Swaps in a minibinder against a barrier-to-autointegration factor-like protein

The target is a barrier-to-autointegration factor-like protein from Bilateria.

Target sequence: MKQNIFKRCIAYNIHKSVNSTSKKYIIFINESMAFKPVTAIPGVGPVYGRRLAEKGFSLAPQVYGKYLQKNEAEFKLWFQEICGASAKTQIDCCRAFHEWSDNFL

Starting binder sequence: DMLVFILIVRGEVAADADDPLMRDFVRRMLAELEERVAREGELSEERLREIMREFVREMKRLREASDRRKRRRRQ

Here is the predicted structure of the unmutated complex.
């Protein structure tokens, strides 16, 4: 059953959660993305968030739109170019968007 | 709210897509959504989720087709 697997994944991440990205990740994939700021995206802190907002990307769904338009390699390149996202942030973001899609779509 | 999410995502794609086929598809889907809301009033969350699933599926298809065209032109 999906809920059993989901609970185990959440518990596993909580046990490993000395990392704010991991906690942020669990929150992100379990909540509606509507009106979420870009800083709600795992790995996007105040610095990356400000850079994204300066380029017109203040809301997480706007970045998700880019994720949908581009293949994974193109999205990661765009994400790095637009805000300087590290390789880890690129990977975490793609995983978060994928898991969010599985949960809500 | 799922409707707001859909509108933001589709608006971003329509404004910024380099591929005319993607842009045209998103414009048609926005028009269809607007027509459904006018006809049916507020759409249920389940209906909106179905609409978004279809949108994501079609975006993936169009993206893959675009990738094939780009590879052919470079060859």
């Amino acid at each position: 059953m999906k809920q059993n697997i989901f609970k185990r994944c959440i518990a596993y991440n909580i046990h490993k959660s000395v990392n704010s990205t991991s906690k942020k990740y669990i929150i992100f994939i379990n909540e509606s993305m509507a009106f979420k700021p870009v800083t709600a995206i795992p790995g996007v802190g105040p610095v990356y968030g400000r850079r994204l907002a300066e380029k017109g990307f203040s809301l997480a769904p706007q970045v998700y739109g880019k994720y949908l338009q581009k293949n994974e390699a193109e999205f990661k390149l765009w994400f790095q170019e637009i805000c300087g996202a590290s390789a880890k942030t690129q990977i975490d973001c793609c995983r978060a968007f994928h898991e969010w899609s599985d949960n809500f779509l | 709210d799922m409707l707001v999410f859909i509108l933001i995502v589709r608006g971003e794609v329509a404004a910024d897509a380099d591929d005319p086929l993607m842009r045209d598809f998103v414009r048609r889907m926005l028009a269809e959504l607007e027509e459904r809301v006018a006809r049916e009033g507020e759409l249920s969350e389940e209906r909106l989720r179905e609409i978004m699933r279809e949108f994501v599926r079609e975006m993936k298809r169009l993206r893959e087709a675009s990738d094939r065209r780009k590879r052919r032109r470079r060859q």

All structures and binding effects here come from computed models of the complex, not from measurements.

Variant 1. What does F5V+V13S+A17T+R63Q do to the starting binder? The binder's Phe5 nestles among target Met33, Ala34, Pro61, Tyr64 and Trp100, Val13 rests on Gly65, and Ala17 grazes Gln69. Its Arg63 hydrogen-bonds to the target's Leu68 backbone and lies along Gln69, Lys70 and Asn71. Result: The variant comes out far behind in the prediction, with no reliable binding arrangement. Shrinking Phe5 may leave a hydrophobic pocket underfilled, but any of the swaps could contribute. The starting design remains the parent sequence.

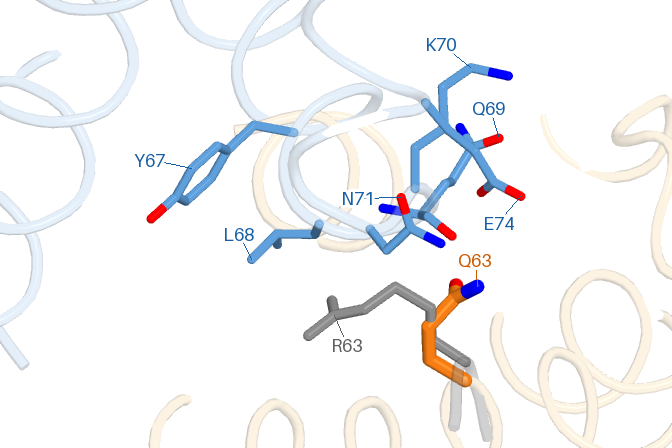
R63Q overlaid on the parent's pose near target Leu68, Gln69, Lys70 and Asn71, with the old side chain gray, the new one orange and target residues blue. Here and below, any dashes link polar atoms that lie close in one sampled model; the text goes by what most predictions agree on, which may be fewer bonds.

Variant 2. How does F5L+E12R+R49I+M59V fare? Besides Phe5 in its pocket, this changes the binder's Glu12, against target Phe57 and Gln62; Arg49, touching Phe104 and Leu105 and bonded to the Phe104 backbone; and Met59, against Gln69. Result: The calculation strongly disfavors it and cannot place the binder with confidence. With so many contacts disturbed, no single cause can be identified.

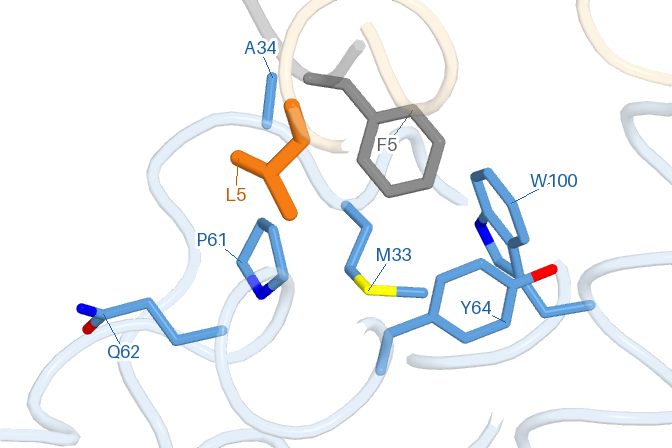
F5L overlaid on the parent's pose, among target Met33, Pro61, Tyr64 and Trp100.

Variant 3. What about L7R+M22Q? The binder's Leu7 has no lasting target contact, and Met22 only brushes target Gln69. Result: The pair is expected to enhance affinity and becomes the parent sequence. Gln22 hydrogen-bonds to the Gln69 backbone, while Arg7 stays clear of the target. An amide plausibly suits this polar spot better than methionine, though neither swap is tested alone.

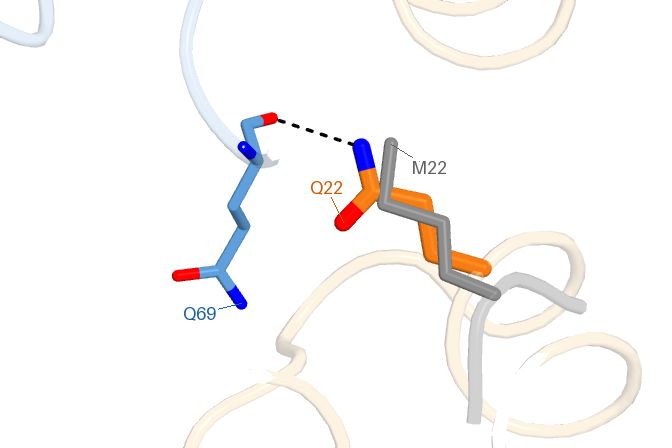
M22Q beside target Gln69.

Variant 4. Does E35A matter? Glu35, in the binder's second helix, makes no steady contact with the target. Result: The prediction is essentially level, and the parent sequence stays. Ala35 is also out of contact, so this side chain seems to add little to binding.

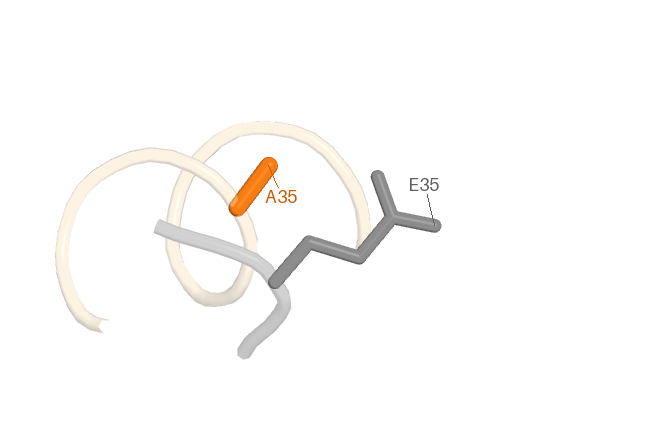
E35A, with no target residue near enough to draw.

Variant 5. What follows from R49K? The binder's Arg49 hydrogen-bonds to the backbone of target Phe104. Result: Little change in affinity is expected, and the swap is not kept. Lys49 leans on Phe104 without the bond, and binder Gln22 also loses its bond to the target's Gln69 backbone. Neither bond appears essential.

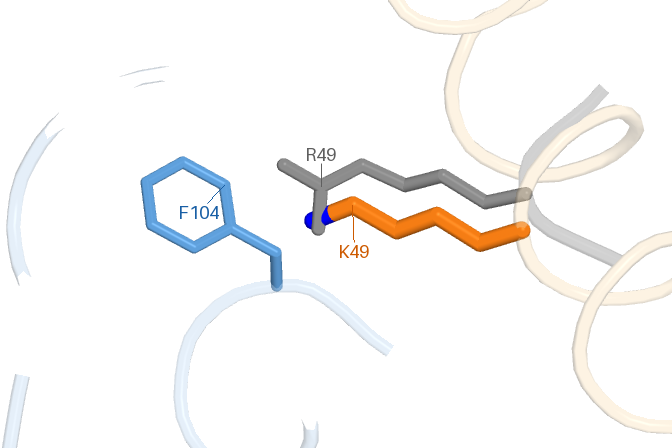
R49K beside target Phe104.

Variant 6. How does the interface respond to V9A+M59Q? The binder's Val9 sits against target Pro61 and Tyr64, and Met59 against Gln69. Result: A large drop in affinity is predicted. Ala9 only skims Pro61, Tyr64 and Gly65, and Gln59 hardly reaches Leu68. Both swaps remove hydrophobic contact, the likely cost, although their shares cannot be separated.

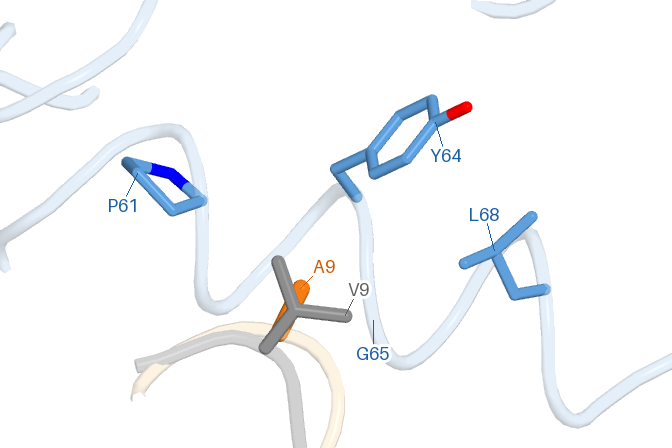
V9A near target Pro61, Tyr64, Gly65 and Leu68.

Variant 7. What does E12Q change? The binder's Glu12 lies against target Phe57 and Gln62 and, in this parent sequence, forms a salt bridge with Lys66. Result: This swap comes out far ahead in the prediction and is carried forward. Gln12 keeps the Phe57 and Gln62 contacts and adds a hydrogen bond to Gln62, while binder Asp16 gains one to Gln69. A neutral amide can donate as well as accept hydrogen bonds and is easier to bury beside an aromatic ring, which probably outweighs the lost salt bridge.

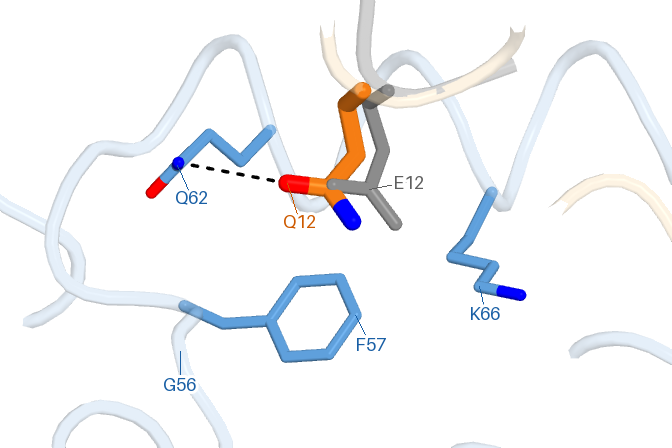
E12Q among target Phe57, Gln62 and Lys66.

Variant 8. What is the effect of F5I+D67S? The binder's Phe5 touches target Met33, Pro61, Tyr64 and Trp100, while Asp67 hydrogen-bonds to Asn71 near the like-charged Glu74. Result: The calculation disfavors the pair. Ile5 contacts Met33, Ala34 and Trp100 but misses Pro61 and Tyr64, and Ser67 scarcely meets Asn71. Isoleucine seems too small to span the pocket, though the lost hydrogen bond may also count.

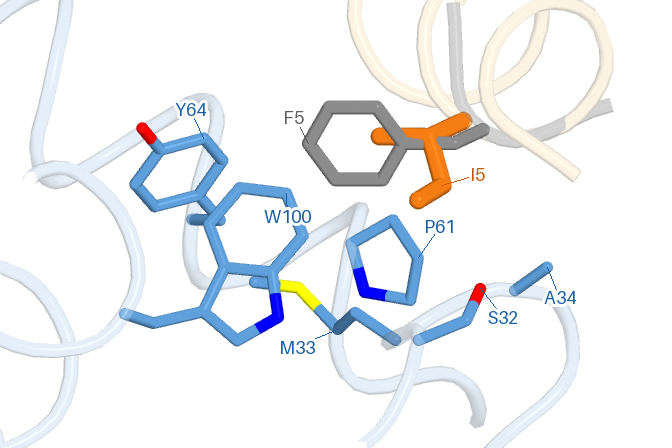
F5I among target Met33, Ala34, Pro61, Tyr64 and Trp100.

Variant 9. Does R73A make a difference? Arg73, near the end of the binder's third helix, has no regular target partner. Result: The calculation has no real preference, so the parent sequence stands. Ala73 finds no partner either, suggesting that the charge here is dispensable.

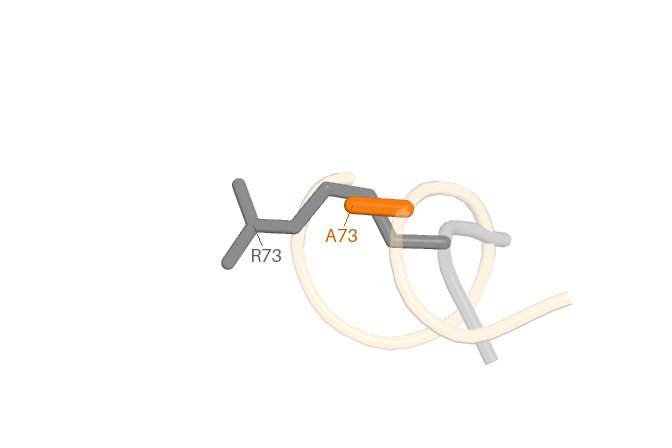
R73A, with no target residue close enough to show.

Variant 10. Where does V4I+D18N lead? The binder's Val4 rests on target Ala34 and Phe35, and Asp18, in a loop, forms a salt bridge with target Lys70. Result: The variant falls behind in the prediction. Ile4 keeps the same neighbors, whereas Asn18 loses the bridge and just grazes Gln69. Binder Asp16 also loses its bond to Gln69. Changes around the loop may be responsible, but the contacts do not settle it.

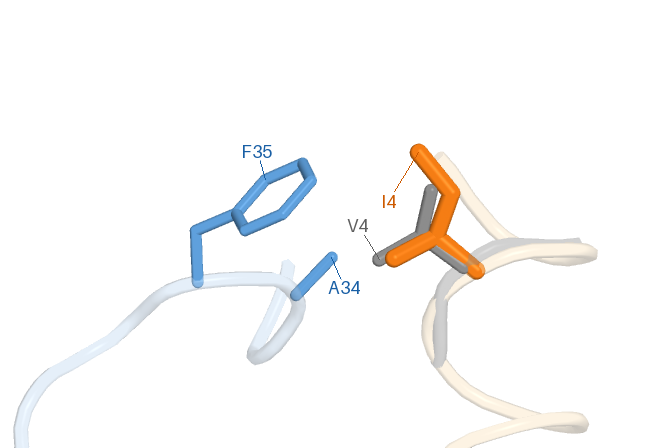
V4I beside target Ala34 and Phe35.

Variant 11. How does R49K behave now that the parent sequence carries Gln12? Binder Arg49 still hydrogen-bonds to the target's Phe104 backbone. Result: Once more, predicted affinity hardly moves, and arginine stays. Lys49 makes only glancing contact with Phe104, further evidence that this bond contributes little.

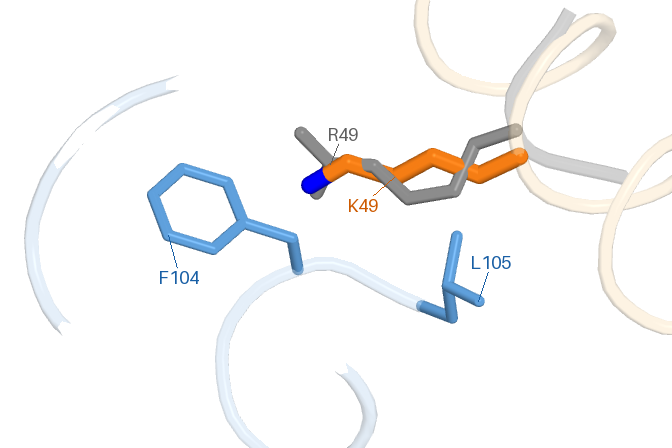
R49K near target Phe104 and Leu105.

Variant 12. What comes of G11E+D18E+L30S+L43P? Of these binder residues, only Asp18 steadily engages the target, through its salt bridge with Lys70. Result: The calculation favors the variant, which becomes the parent sequence. Glu18 only brushes target Lys70 and the other new residues make no steady contact, so the interface does not explain the gain. An effect on the binder's own fold is possible, since glutamate suits a helix better than glycine and proline can stiffen a loop. The Asp18 bridge is evidently not required.

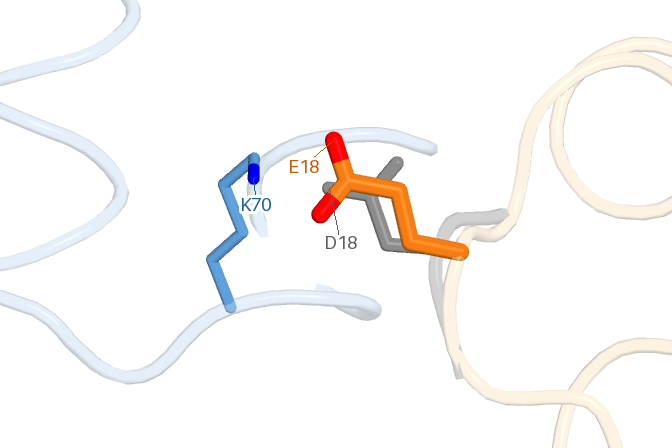
D18E near target Lys70.

Variant 13. What happens with F5L+V13A+D16E+M59E? The binder's Phe5 fills its pocket, Val13 touches target Gly65 and Gln69, Asp16 pairs with Lys66 and hydrogen-bonds to Gln69, and Met59 covers Leu68 and Gln69. Result: Affinity is expected to fall sharply, and no dependable complex emerges. Smaller side chains at 5 and 13, plus a charge beside target Leu68, plausibly erode the hydrophobic interface together.

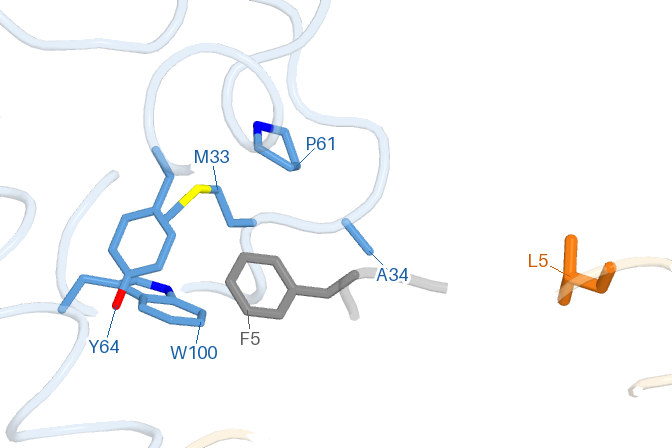
F5L overlaid on the parent's pose, near target Met33, Ala34, Pro61, Tyr64 and Trp100.

Variant 14. How does V4T+Q12R+D24E+E64D compare? The binder's Val4 touches target Ala34 and Phe35, Gln12 lies against Phe57 and bonds to Gln62, and Asp24 and Glu64 lack steady contacts. Result: These swaps are expected to reduce affinity. Thr4 retains only Phe35. Arg12 stays against Phe57 and Gln62 but bonds to the Gly56 backbone instead, and binder Asp16 loses its bond to Gln69. Trading the amide for a positive charge near target Lys66 is a plausible cause, though it is not isolated.

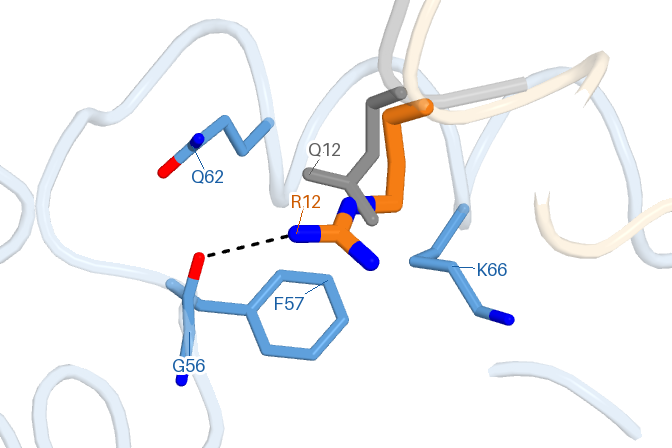
Q12R among target Gly56, Phe57, Gln62 and Lys66.

Variant 15. What does Q12N+F55V+R63N+D67R bring? The binder's Gln12 engages target Phe57 and Gln62, Phe55 rests on Leu68, Arg63 bonds to the Leu68 backbone and lines Gln69 and Lys70, and Asp67 bonds to Asn71 near Glu74. Result: It lands far behind in the prediction. Asn12 keeps only a touch on Gln62, and Val55 loses the target. Asn63 hydrogen-bonds to target Glu74 and Arg67 forms a salt bridge with it, while binder Lys70 loses its own. The new pairings apparently cannot repay what the shorter side chains give up.

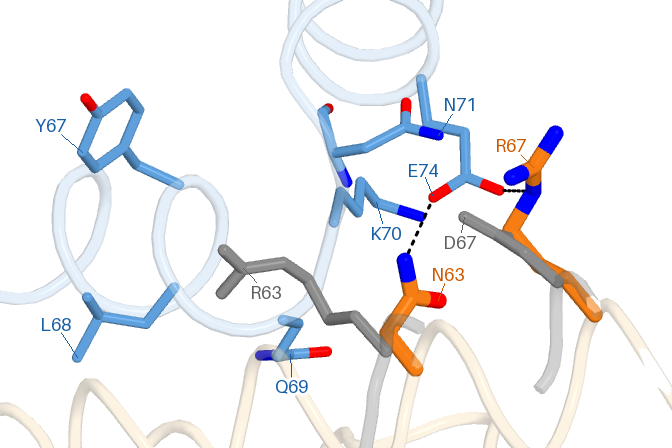
R63N and D67R near target Leu68, Gln69, Lys70, Asn71 and Glu74.

Variant 16. What if the first helix takes F5Y+V9T+Q12L+V13S? The binder's Phe5 occupies the pocket by target Trp100, Val9 touches Pro61, Gln12 bonds to Gln62, and Val13 meets Gly65 and Gln69. Result: The variant is heavily disfavored by the calculation, which finds no convincing way to dock it. It puts hydroxyl groups at nonpolar positions and removes the amide at 12, probably mismatching this face of the target.

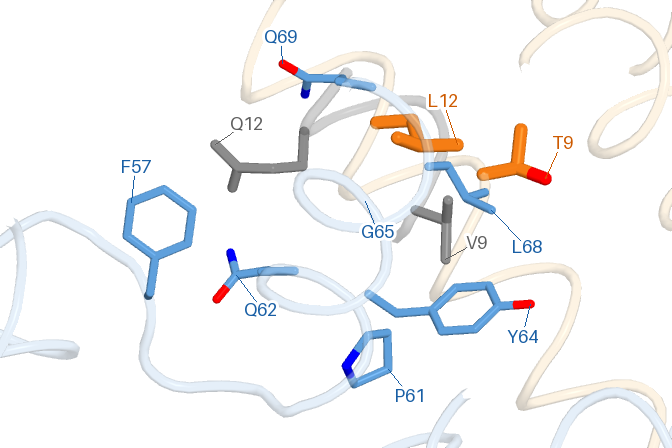
Q12L and V9T overlaid on the parent's pose, near target Phe57, Pro61, Gln62 and Tyr64.

Variant 17. What does M59Y do alone? The binder's Met59 lies across target Leu68 and Gln69. Result: Tyrosine is expected to reduce affinity. It touches Gln69 but not Leu68, and the first helix's contacts shift: binder Ile8 leaves target Leu59, Val13 leaves Gln69, and Asp16 bonds to Gln69 through its backbone instead. A rigid ring probably fits this space less well than flexible methionine.

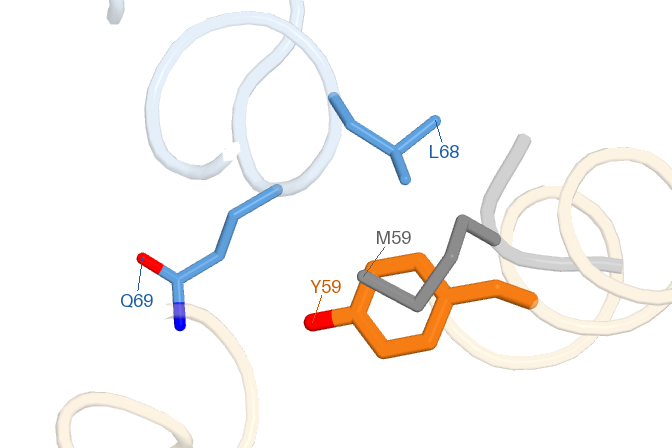
M59Y beside target Leu68 and Gln69.

Variant 18. How does V4T+V13I perform? The binder's Val4 contacts target Ala34 and Phe35, and Val13 contacts Gly65 and Gln69. Result: It comes out about even in the prediction and is not adopted. Thr4 holds only Ala34, while Ile13 extends its contacts to Leu68. Both swaps may be harmless, or a loss may offset a gain.

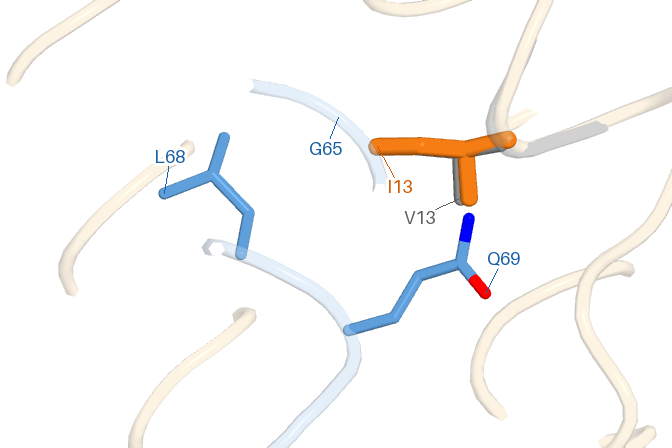
V13I near target Gly65, Leu68 and Gln69.

Variant 19. What about V4I+V13I+A17S+E34M? Binder Val4 and Val13 sit as just described, Ala17 grazes target Gln69, and Glu34 has no steady contact. Result: The calculation leans neither way, leaving the parent sequence in place. Ile4 touches only Phe35, Ile13 again reaches Leu68, Ser17 settles against Gln69, and Met34 stays out of contact. Binder Ile8 loses target Leu59. There seems to be room for isoleucine at 13, without a clear net benefit.

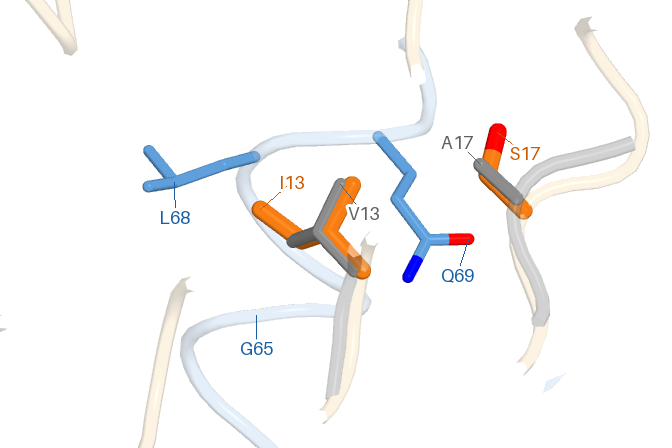
V13I and A17S near target Gly65, Leu68 and Gln69.

The best design overall is variant 12, carrying L7R+G11E+E12Q+D18E+M22Q+L30S+L43P. It comes out far ahead of the start in the prediction, with a confidently modelled interface.

Final binder sequence: DMLVFIRIVREQVAADAEDPLQRDFVRRMSAELEERVAREGEPSEERLREIMREFVREMKRLREASDRRKRRRRQ

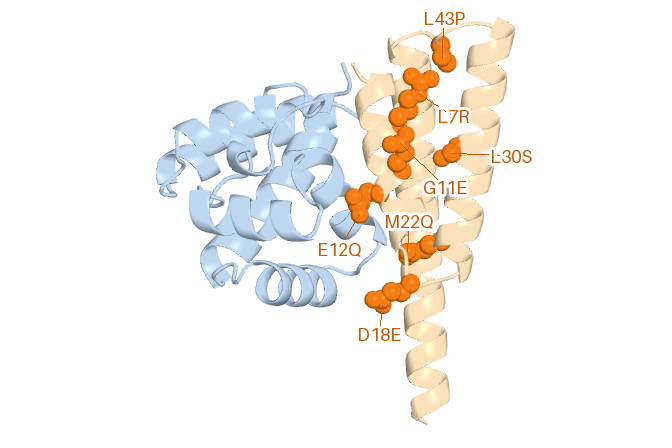
The whole final complex, with the target pale blue, the binder pale orange and side chains that differ from the start as orange spheres.

For this target, the predictions favor a hydrophobic center with polar edges, supplied mainly by the binder's first and third helices. The clearest preference is glutamine at binder position 12, against target Phe57 and hydrogen-bonded to Gln62. They also favor phenylalanine at 5, spanning target Met33, Pro61, Tyr64 and Trp100, and flexible methionine at 59, over Leu68 and Gln69. Nonpolar binder residues complete the center: Val9 on Pro61, valine or isoleucine at 13 on Gly65, and Phe55 on Leu68. Apart from positions 12 and 59, this evidence comes from combined swaps.

At the edges, the favored design keeps binder Asp16 paired with target Lys66, Gln22 at the Gln69 backbone and Arg63 at the Leu68 backbone. Binder position 49 accepts lysine, and 35 and 73 accept alanine. The predictions argue against shrinking the central side chains or making them polar, against tyrosine at 59, and against giving up the amide at 12, even for a salt bridge.